# Editing a nanobody against bacterial gluconokinase

The target is gluconokinase, a bacterial enzyme that phosphorylates gluconate.

Target sequence: MGVCGSGKTTIGRLLAKRLEWAFLEADTFHLSEARRRMAQGKPLDEADRGPWIGRIAEALAAQVARREDTVLACSALRAIHRDRLARVAGGGWHVVHLSGAPELIAERLRERRDHYAGPELLESQLATLESPKDAQNLSIDQSPEALVESIASWLDEESSPT

Starting nanobody: QVQLQESGGGLVQAGGSLRLSCAASGGDVIFGLSGWFRQAPGKEREFVAASDYYEGETYYADSVRGRFTISRDNAKNTVYLEMNSLKPEDTAVYYCAASLAFTDKYARRGIYDFWGQGTQVTVSS

The predicted pose of the binder on its target:
Amino acid sequence: MGVCGSGKTTIGRLLAKRLEWAFLEADTFHLSEARRRMAQGKPLDEADRGPWIGRIAEALAAQVARREDTVLACSALRAIHRDRLARVAGGGWHVVHLSGAPELIAERLRERRDHYAGPELLESQLATLESPKDAQNLSIDQSPEALVESIASWLDEESSPT
Amino acid sequence: QVQLQESGGGLVQAGGSLRLSCAASGGDVIFGLSGWFRQAPGKEREFVAASDYYEGETYYADSVRGRFTISRDNAKNTVYLEMNSLKPEDTAVYYCAASLAFTDKYARRGIYDFWGQGTQVTVSS
């Protein structure tokens, strides 16, 4: 998880490839209208987030039913939304929080050519962020390879016999 | 409901070319993985090609590598299969498939969320 520009999609894809797991991209579950609003720099409101999380939860439930290990790249800024996804996932739910200095994130957003995310969307997401307690917290001031190996090692430790 | 519709099939002479298209309708969905499968009469459905949403990876069956090219138009949520140097053994019903999840694992396994109805490709000698 993480705010826009934190690298959750890049790291999530690399991690899924490293683990040979499925990958779900939460941004593909936005409706066209919500995507258009975000492209204009407007943040999601709670009326948008609830149904969006619901669609992701349905896709995750399908992966659980297939017994397919899955990496989900999702901002998941609210604890209530993470709890909803956790209930669907059941056992083996792990959260990785990608974080960094707002200046670093803002610079990465400016370098992207897909749209002008702007300080408004980042500021809104930072204000919405409810930091997870039971997550691996990782600074994005590391290489993607270092981040992926840190997560993979942590997942091995979490799955160790007790 | 999401529906996938194939087009561009038909009859072609050996050595010829065809371009298949797969358009999505009935939903506001961006697919993580899109692919093509084919089934000849009396045979099992086989993997042909796949492409993920992030243009880092394309996947091909050995039997079509170098002759077929998969591509995507993400703005239109449309997937294409350019088929060149066609052979009689390429004759089959070609199916479009799409999945919300991304992996090599799904690309070749035929475990996709949505399937088209198929389009016939016939290659004459």
């Amino acid at each position: 998880m993480g705010v826009c520009g934190s690298g959750k999609t890049t790291i999530g894809r690399l991690l899924a490839k490293r683990l040979e797991w499925a990958f779900l991209e939460a941004d593909t579950f936005h409706l066209s209208e919500a995507r258009r609003r975000m492209a204009q720099g407007k943040p999601l409101d709670e009326a948008d987030r609830g149904p969006w999380i619901g669609r992701i939860a349905e896709a995750l439930a399908a992966q659980v039913a297939r017994r397919e290990d899955t990496v989900l790249a999702c901002s998941a800024l609210r604890a209530i939304h993470r709890d909803r996804l956790a209930r669907v996932a059941g056992g083996g739910w792990h959260v990785v929080h990608l974080s960094g200095a707002p200046e670093l994130i803002a610079e990465r957003l400016r370098e992207r050519r897909d749209h002008y995310a702007g300080p408004e969307l980042l500021e809104s997401q930072l204000a919405t962020l409810e930091s997870p307690k039971d997550a691996q917290n990782l600074s994005i001031d590391q290489s993607p390879e270092a981040l992926v190996e840190s997560i993979a090692s942590w997942l091995d430790e979490e799955s160790s016999p007790t | 409901q999401v529906q996938l519709q194939e087009s561009g099939g038909g009859l072609v002479q050996a050595g010829g070319s065809l371009r298949l298209s797969c358009a999505a309708s009935g939903g506001d969905v961006i697919f993580g993985l899109s692919g093509w499968f084919r089934q000849a009469p009396g045979k099992e459905r086989e993997f042909v090609a796949a492409s993920d949403y992030y243009e880092g990876e394309t996947y091909y069956a050995d039997s079509v590598r170098g002759r077929f090219t998969i591509s995507r138009d993400n703005a239109k949520n449309t997937v294409y299969l350019e088929m060149n140097s066609l052979k009689p053994e390429d004759t089959a019903v070609y199916y479009c498939a799409a999945s919300l999840a991304f992996t090599d694992k799904y690309a070749r396994r035929g475990i996709y969320d949505f399937w088209g109805q198929g389009t016939q490709v016939t290659v004459s000698s």

Numbering runs sequentially along each chain, without an antibody scheme. All structures and outcomes here are computed, and none has been checked by experiment.

The nanobody starts with all three binding loops on the target. In CDR1, Asp28 and Ile30 sit against the target's Thr28–Arg35 stretch. CDR2 offers Asp52 and Glu57 to target Arg13 and Lys17. CDR3 lies along the target strand Ala22–Leu24 and forms salt bridges with target Arg66 and Glu68.

Each mutant is compared with the parent sequence, the best design so far. Edits always refer to the nanobody.

## 1. Asp28→Tyr + Ile30→Val + Tyr54→Asp

This mutant of CDR1 and CDR2 is predicted to bind about as well as the parent sequence, which stays. It gives up the aspartate that bonds to target Ser32 and Arg35, shortens Ile30 and removes a ring from target Thr9 and Arg13. Its placement is uncertain, so the tie says little about any one edit.

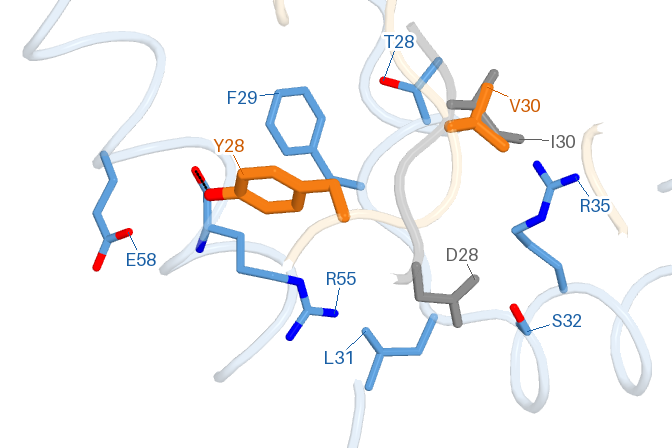
Asp28→Tyr and Ile30→Val near target Thr28, Ser32 and Arg35, with old side chains gray, new ones orange and target residues blue. Only one of the repeated predictions is pictured each time, with dashes for its possible hydrogen bonds; the description keeps to bonds found in a majority of the models.

## 2. Ile30→Trp

Tryptophan here makes a poorer predicted binder. Isoleucine rests against target Thr28 and Arg35, and the large ring may not fit there, though the mutant cannot be placed reliably enough to tell.

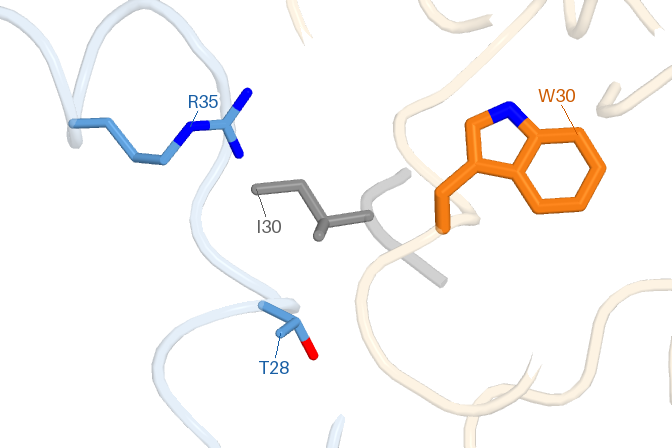
Ile30→Trp, laid onto the parent's pose, beside target Thr28 and Arg35.

## 3. Ile30→Asp

This too is a poorer predicted binder, again with an uncertain pose. An acid might seem to suit target Arg35, but both results suggest that the spot prefers a medium-sized nonpolar group.

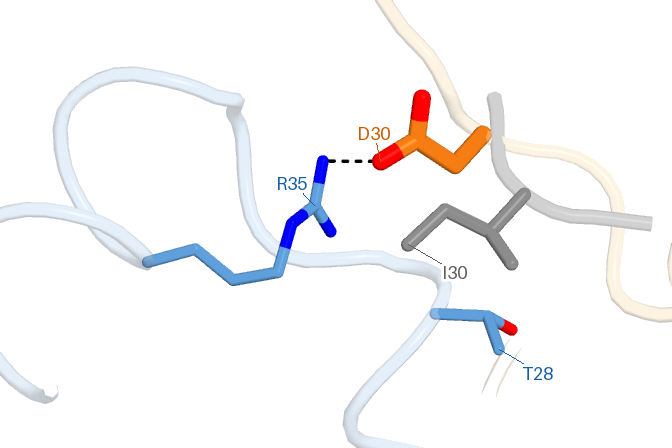
Ile30→Asp with target Thr28 and Arg35.

## 4. Phe102→Tyr

Adding a hydroxyl in CDR3 leaves predicted binding about level, and the edit is dropped. The backbone hydrogen bond to target Phe23 survives, but packing against that residue fades. Elsewhere, nanobody Tyr106 gains a hydrogen bond to target Glu68.

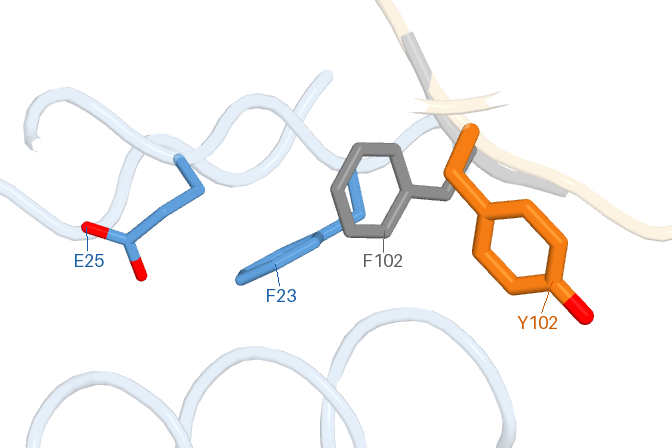
Phe102→Tyr with target Phe23 and Glu25.

## 5. Phe102→Trp

Tryptophan gives a better predicted binder and enters the parent sequence. It keeps both the backbone bond and the packing with target Phe23, while nanobody Tyr54 trades target Thr9 for Phe23. The broader ring may help aromatic side chains gather on this strand.

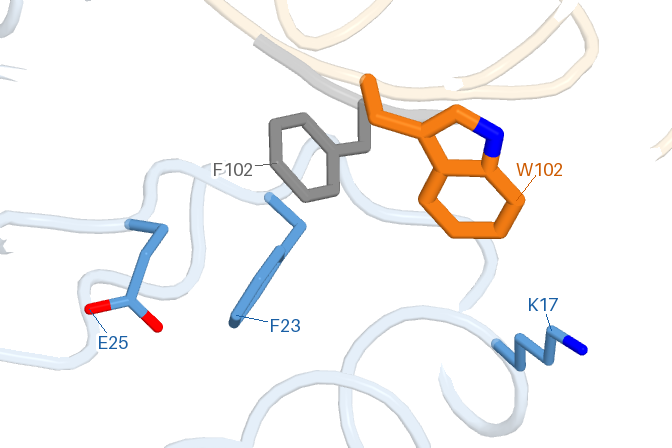
Phe102→Trp with target Lys17, Phe23 and Glu25.

## 6. Glu57→Leu

Predicted binding hardly moves, so Glu57 stays. The CDR2 salt bridge to target Lys17 disappears and leucine only grazes target Arg13, while nanobody Tyr53 picks up target Thr28. That bridge appears dispensable.

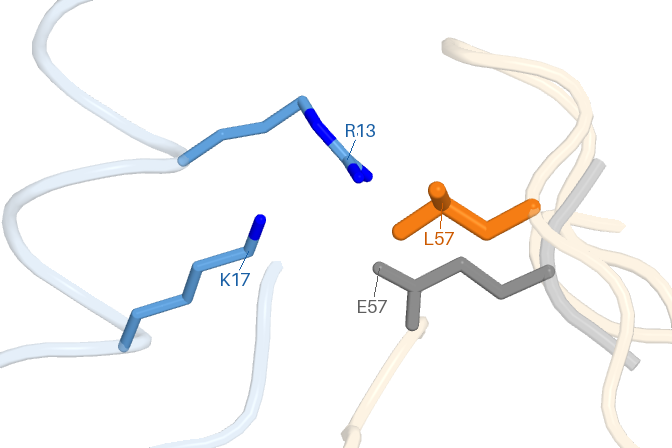
Glu57→Leu with target Arg13 and Lys17.

## 7. Asp52→Glu + Tyr54→Phe + Asp104→Leu

Together these make no clear difference to predicted binding and are set aside. Asp52 has no stable contact in the current parent, whereas the longer glutamate reaches target Arg13. Phe54 adds target Thr28 to the tyrosine's partners, and position 104 finds no lasting partner either way. Extra contacts do not guarantee a gain.

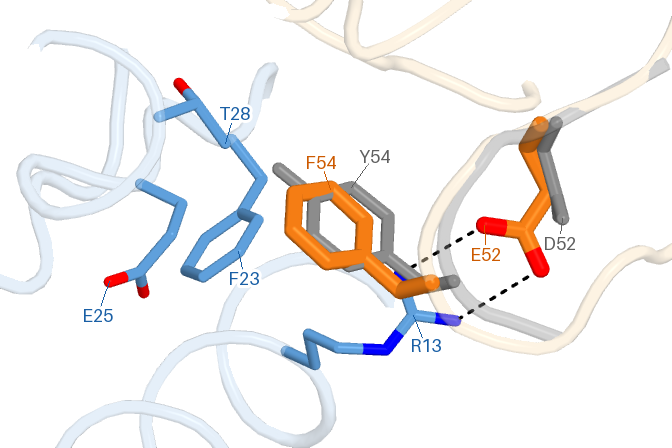
Tyr54→Phe and Asp52→Glu with target Arg13, Phe23, Glu25 and Thr28.

## 8. Glu55→Asp

The mutant is an equally good predicted binder, and the parent sequence stands. Both acids form a salt bridge from CDR2 to target Arg13, whose flexible side chain can probably accommodate either length.

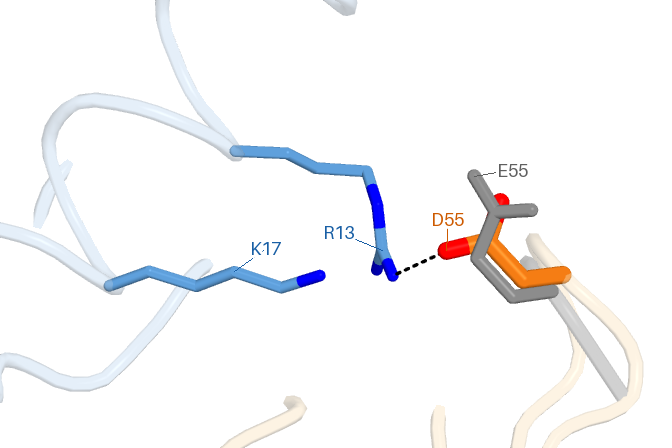
Glu55→Asp with target Arg13 and Lys17.

## 9. Tyr54→Trp

A larger ring yields a comparable predicted binder and is not kept. Like tyrosine, it lies against target Arg13, Phe23 and Glu25, so the added surface finds no new partner.

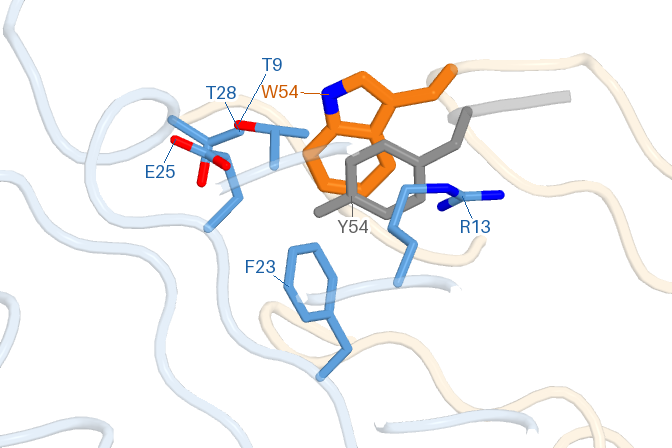
Tyr54→Trp with target Arg13, Phe23 and Glu25.

## 10. Glu55→Trp

The result is a poorer predicted binder, with no dependable pose. Tryptophan cannot replace the salt bridge to target Arg13. Since aspartate is tolerated, the lost charge is a plausible cause, although bulk could also contribute.

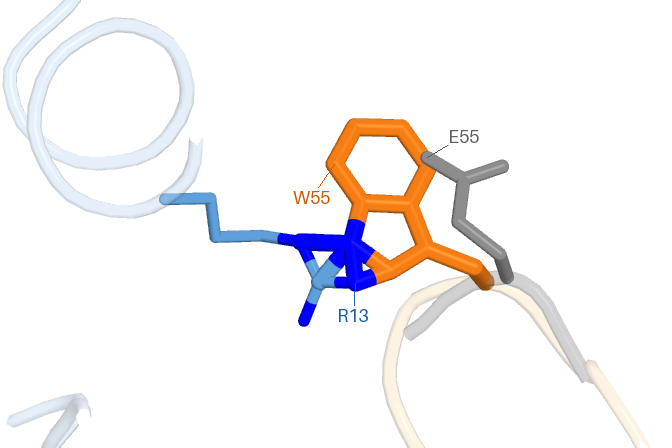
Glu55→Trp with target Arg13.

## 11. Gly32→Ser + Tyr54→Phe + Ala107→Pro

This combination is a far better predicted binder and becomes the parent sequence. Phe54 keeps the tyrosine's partners, and nanobody positions 32 and 107 make no consistent target contact before or after.

The changes appear elsewhere. Nanobody Val29 and Tyr53 settle against target Phe29 and Thr28, respectively, and the Gly110 backbone hydrogen-bonds to target Arg66, while Tyr106 leaves target Glu68. Serine and proline restrict the backbone more than the residues they replace and may steady CDR1 and CDR3, but no single edit can be credited.

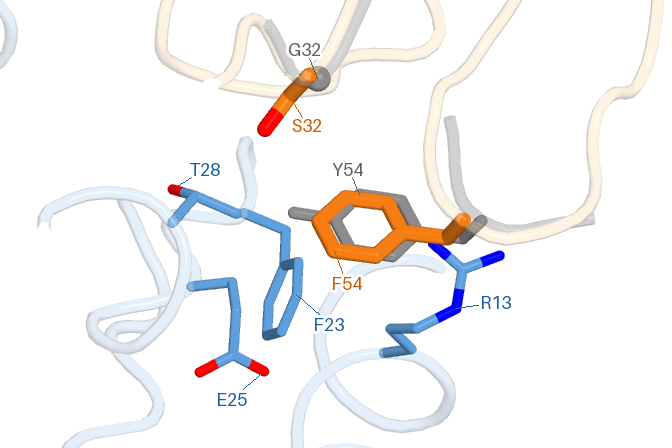
Tyr54→Phe and Gly32→Ser with target Arg13, Phe23, Glu25 and Thr28.

## 12. Glu55→Asp

In the new background, this edit again leaves predicted binding essentially unchanged and is dropped. Aspartate loses glutamate's packing against target Arg13 but preserves the salt bridge, suggesting that charge matters more than length.

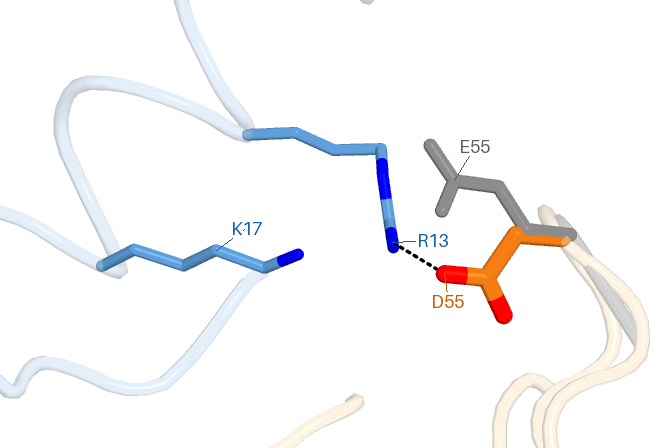
Glu55→Asp with target Arg13 and Lys17.

## 13. Asp28→Trp

Here the mutant is a poorer predicted binder. Aspartate hydrogen-bonds to the side chain and backbone of target Ser32 and pairs with target Arg35. Tryptophan lies against target Phe29, Leu31 and Arg55 and makes a backbone hydrogen bond to Arg35, which apparently cannot make up for the lost polar network.

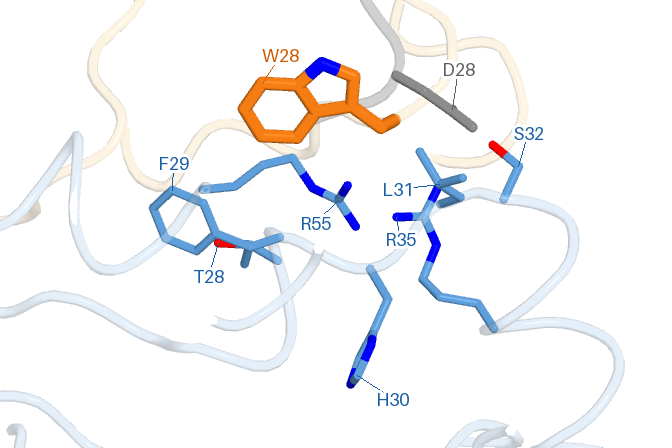
Asp28→Trp with target Phe29, Leu31, Ser32, Arg35 and Arg55.

## 14. Ile30→Thr + Leu100→Lys + Asp113→Pro

These edits produce a poorer predicted binder. Thr30 still touches target Thr28 but loses the parent's backbone bond to it and the packing on target Arg35. Lys100 stays on target Phe29, while Pro113 cannot keep the salt bridge to target Arg66. Nanobody Val29 and Glu55 also lose interactions, so the blame cannot be placed on one edit.

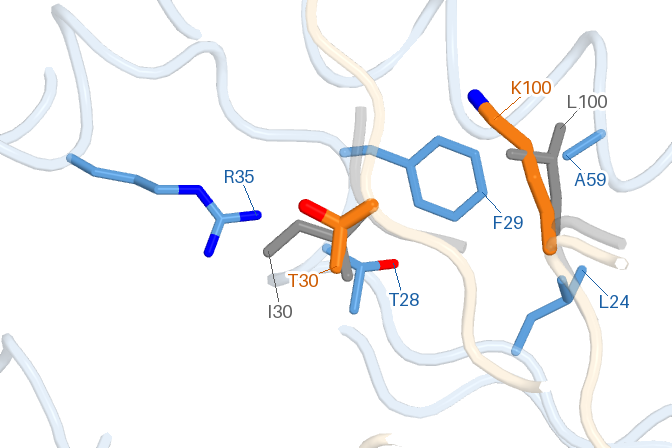
Leu100→Lys and Ile30→Thr with target Thr28, Phe29 and Arg35.

## 15. Tyr112→Arg

Arginine at this CDR3 position makes a poorer predicted binder. Tyrosine only brushes target Arg66, whereas arginine brings a like charge close to it. Arg112 pairs with target Glu68, but nanobody Lys105 loses its own bridge there, and the Gly110 bond to Arg66 disappears. Repulsion and competition for Glu68 probably unsettle the loop.

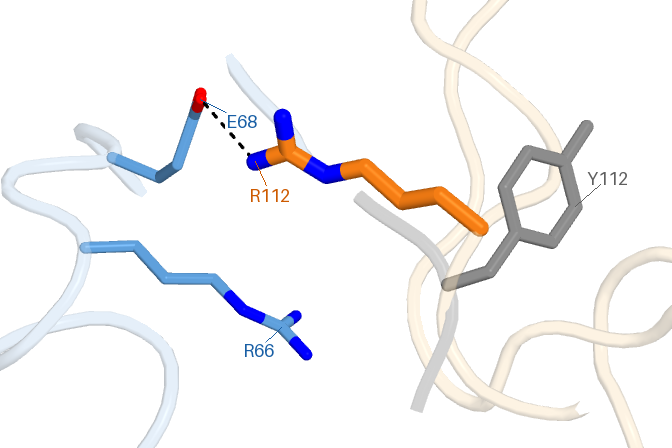
Tyr112→Arg with target Arg66 and Glu68.

## 16. Trp102→Phe

Restoring phenylalanine gives a similar predicted binder, and Trp102 stays. The backbone bond to target Phe23 holds, although packing on target Lys17 and Phe23 is lost. Tryptophan's earlier advantage thus seems to depend on the surrounding sequence.

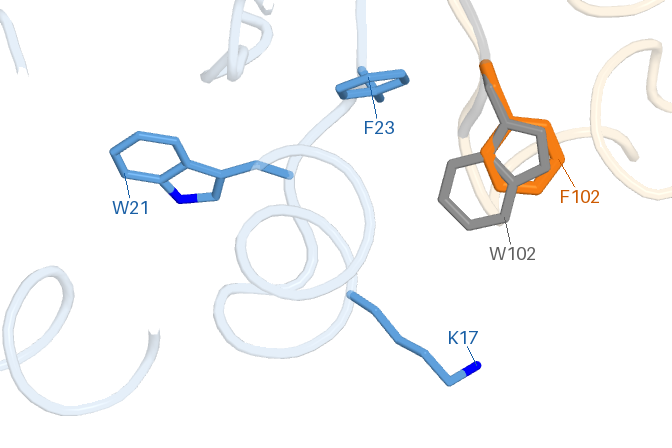
Trp102→Phe with target Lys17, Trp21 and Phe23.

## 17. Leu100→Tyr

Predicted binding is much the same, so leucine remains. Tyrosine keeps the CDR3 contact with target Phe29 and extends to target Ala59. There seems to be room for a ring, but little reward.

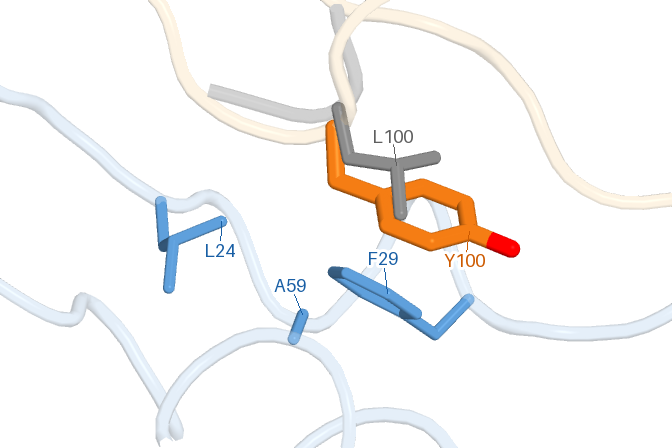
Leu100→Tyr with target Leu24, Phe29 and Ala59.

## 18. Asp104→Leu

Leucine makes a better predicted binder and is carried forward. The CDR3 aspartate has no regular partner, while leucine rests against target Glu20. Removing a negative charge near that glutamate may help alongside the new packing. The same edit made no such contact in mutant 7, with different companions and an earlier parent.

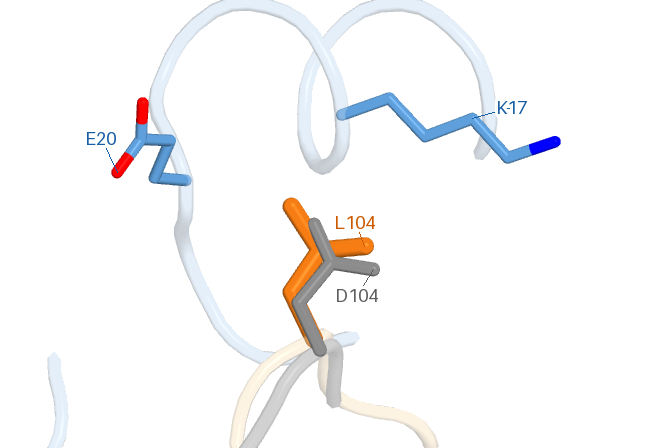
Asp104→Leu with target Lys17 and Glu20.

## The resulting design

The best design carries Gly32→Ser + Tyr54→Phe + Phe102→Trp + Asp104→Leu + Ala107→Pro. It is a far better predicted binder than the starting nanobody, with moderate confidence in the modelled interface.

Final sequence: QVQLQESGGGLVQAGGSLRLSCAASGGDVIFSLSGWFRQAPGKEREFVAASDYFEGETYYADSVRGRFTISRDNAKNTVYLEMNSLKPEDTAVYYCAASLAWTLKYPRRGIYDFWGQGTQVTVSS

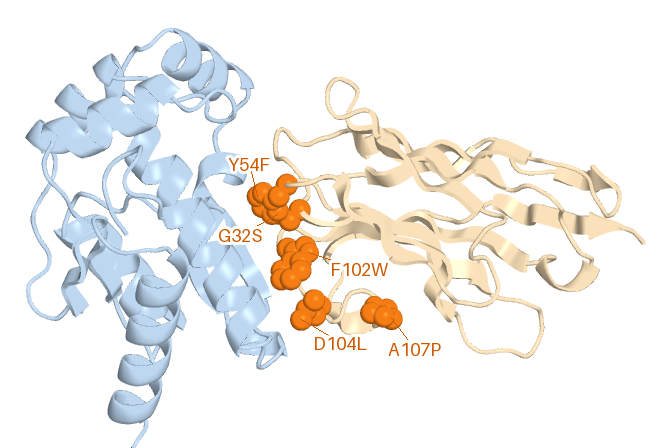
The final complex, with the target pale blue, the nanobody pale orange and side chains that differ from the start as orange spheres.

## What this target wants

The predictions favor aromatic residues at nanobody positions 54 and 102, gathered around target Phe23, with the backbone of 102 bonded to that strand. Nonpolar side chains suit the flanks: isoleucine at 30 against target Thr28 and Arg35, leucine or tyrosine at 100 against target Phe29, and leucine at 104 beside target Glu20.

They also favor an aspartate at 28 for target Ser32 and Arg35, and either acid at 55 for target Arg13. Nanobody Lys105 and Asp113 pair with target Glu68 and Arg66, though neither was tested alone. Ser32 and Pro107 in the nanobody are worth keeping with Phe54, since the largest predicted gain comes with that set.

The modelled outcomes argue against tryptophan at 28, 30 or 55, aspartate at 30, and a positive charge at 112 next to target Arg66.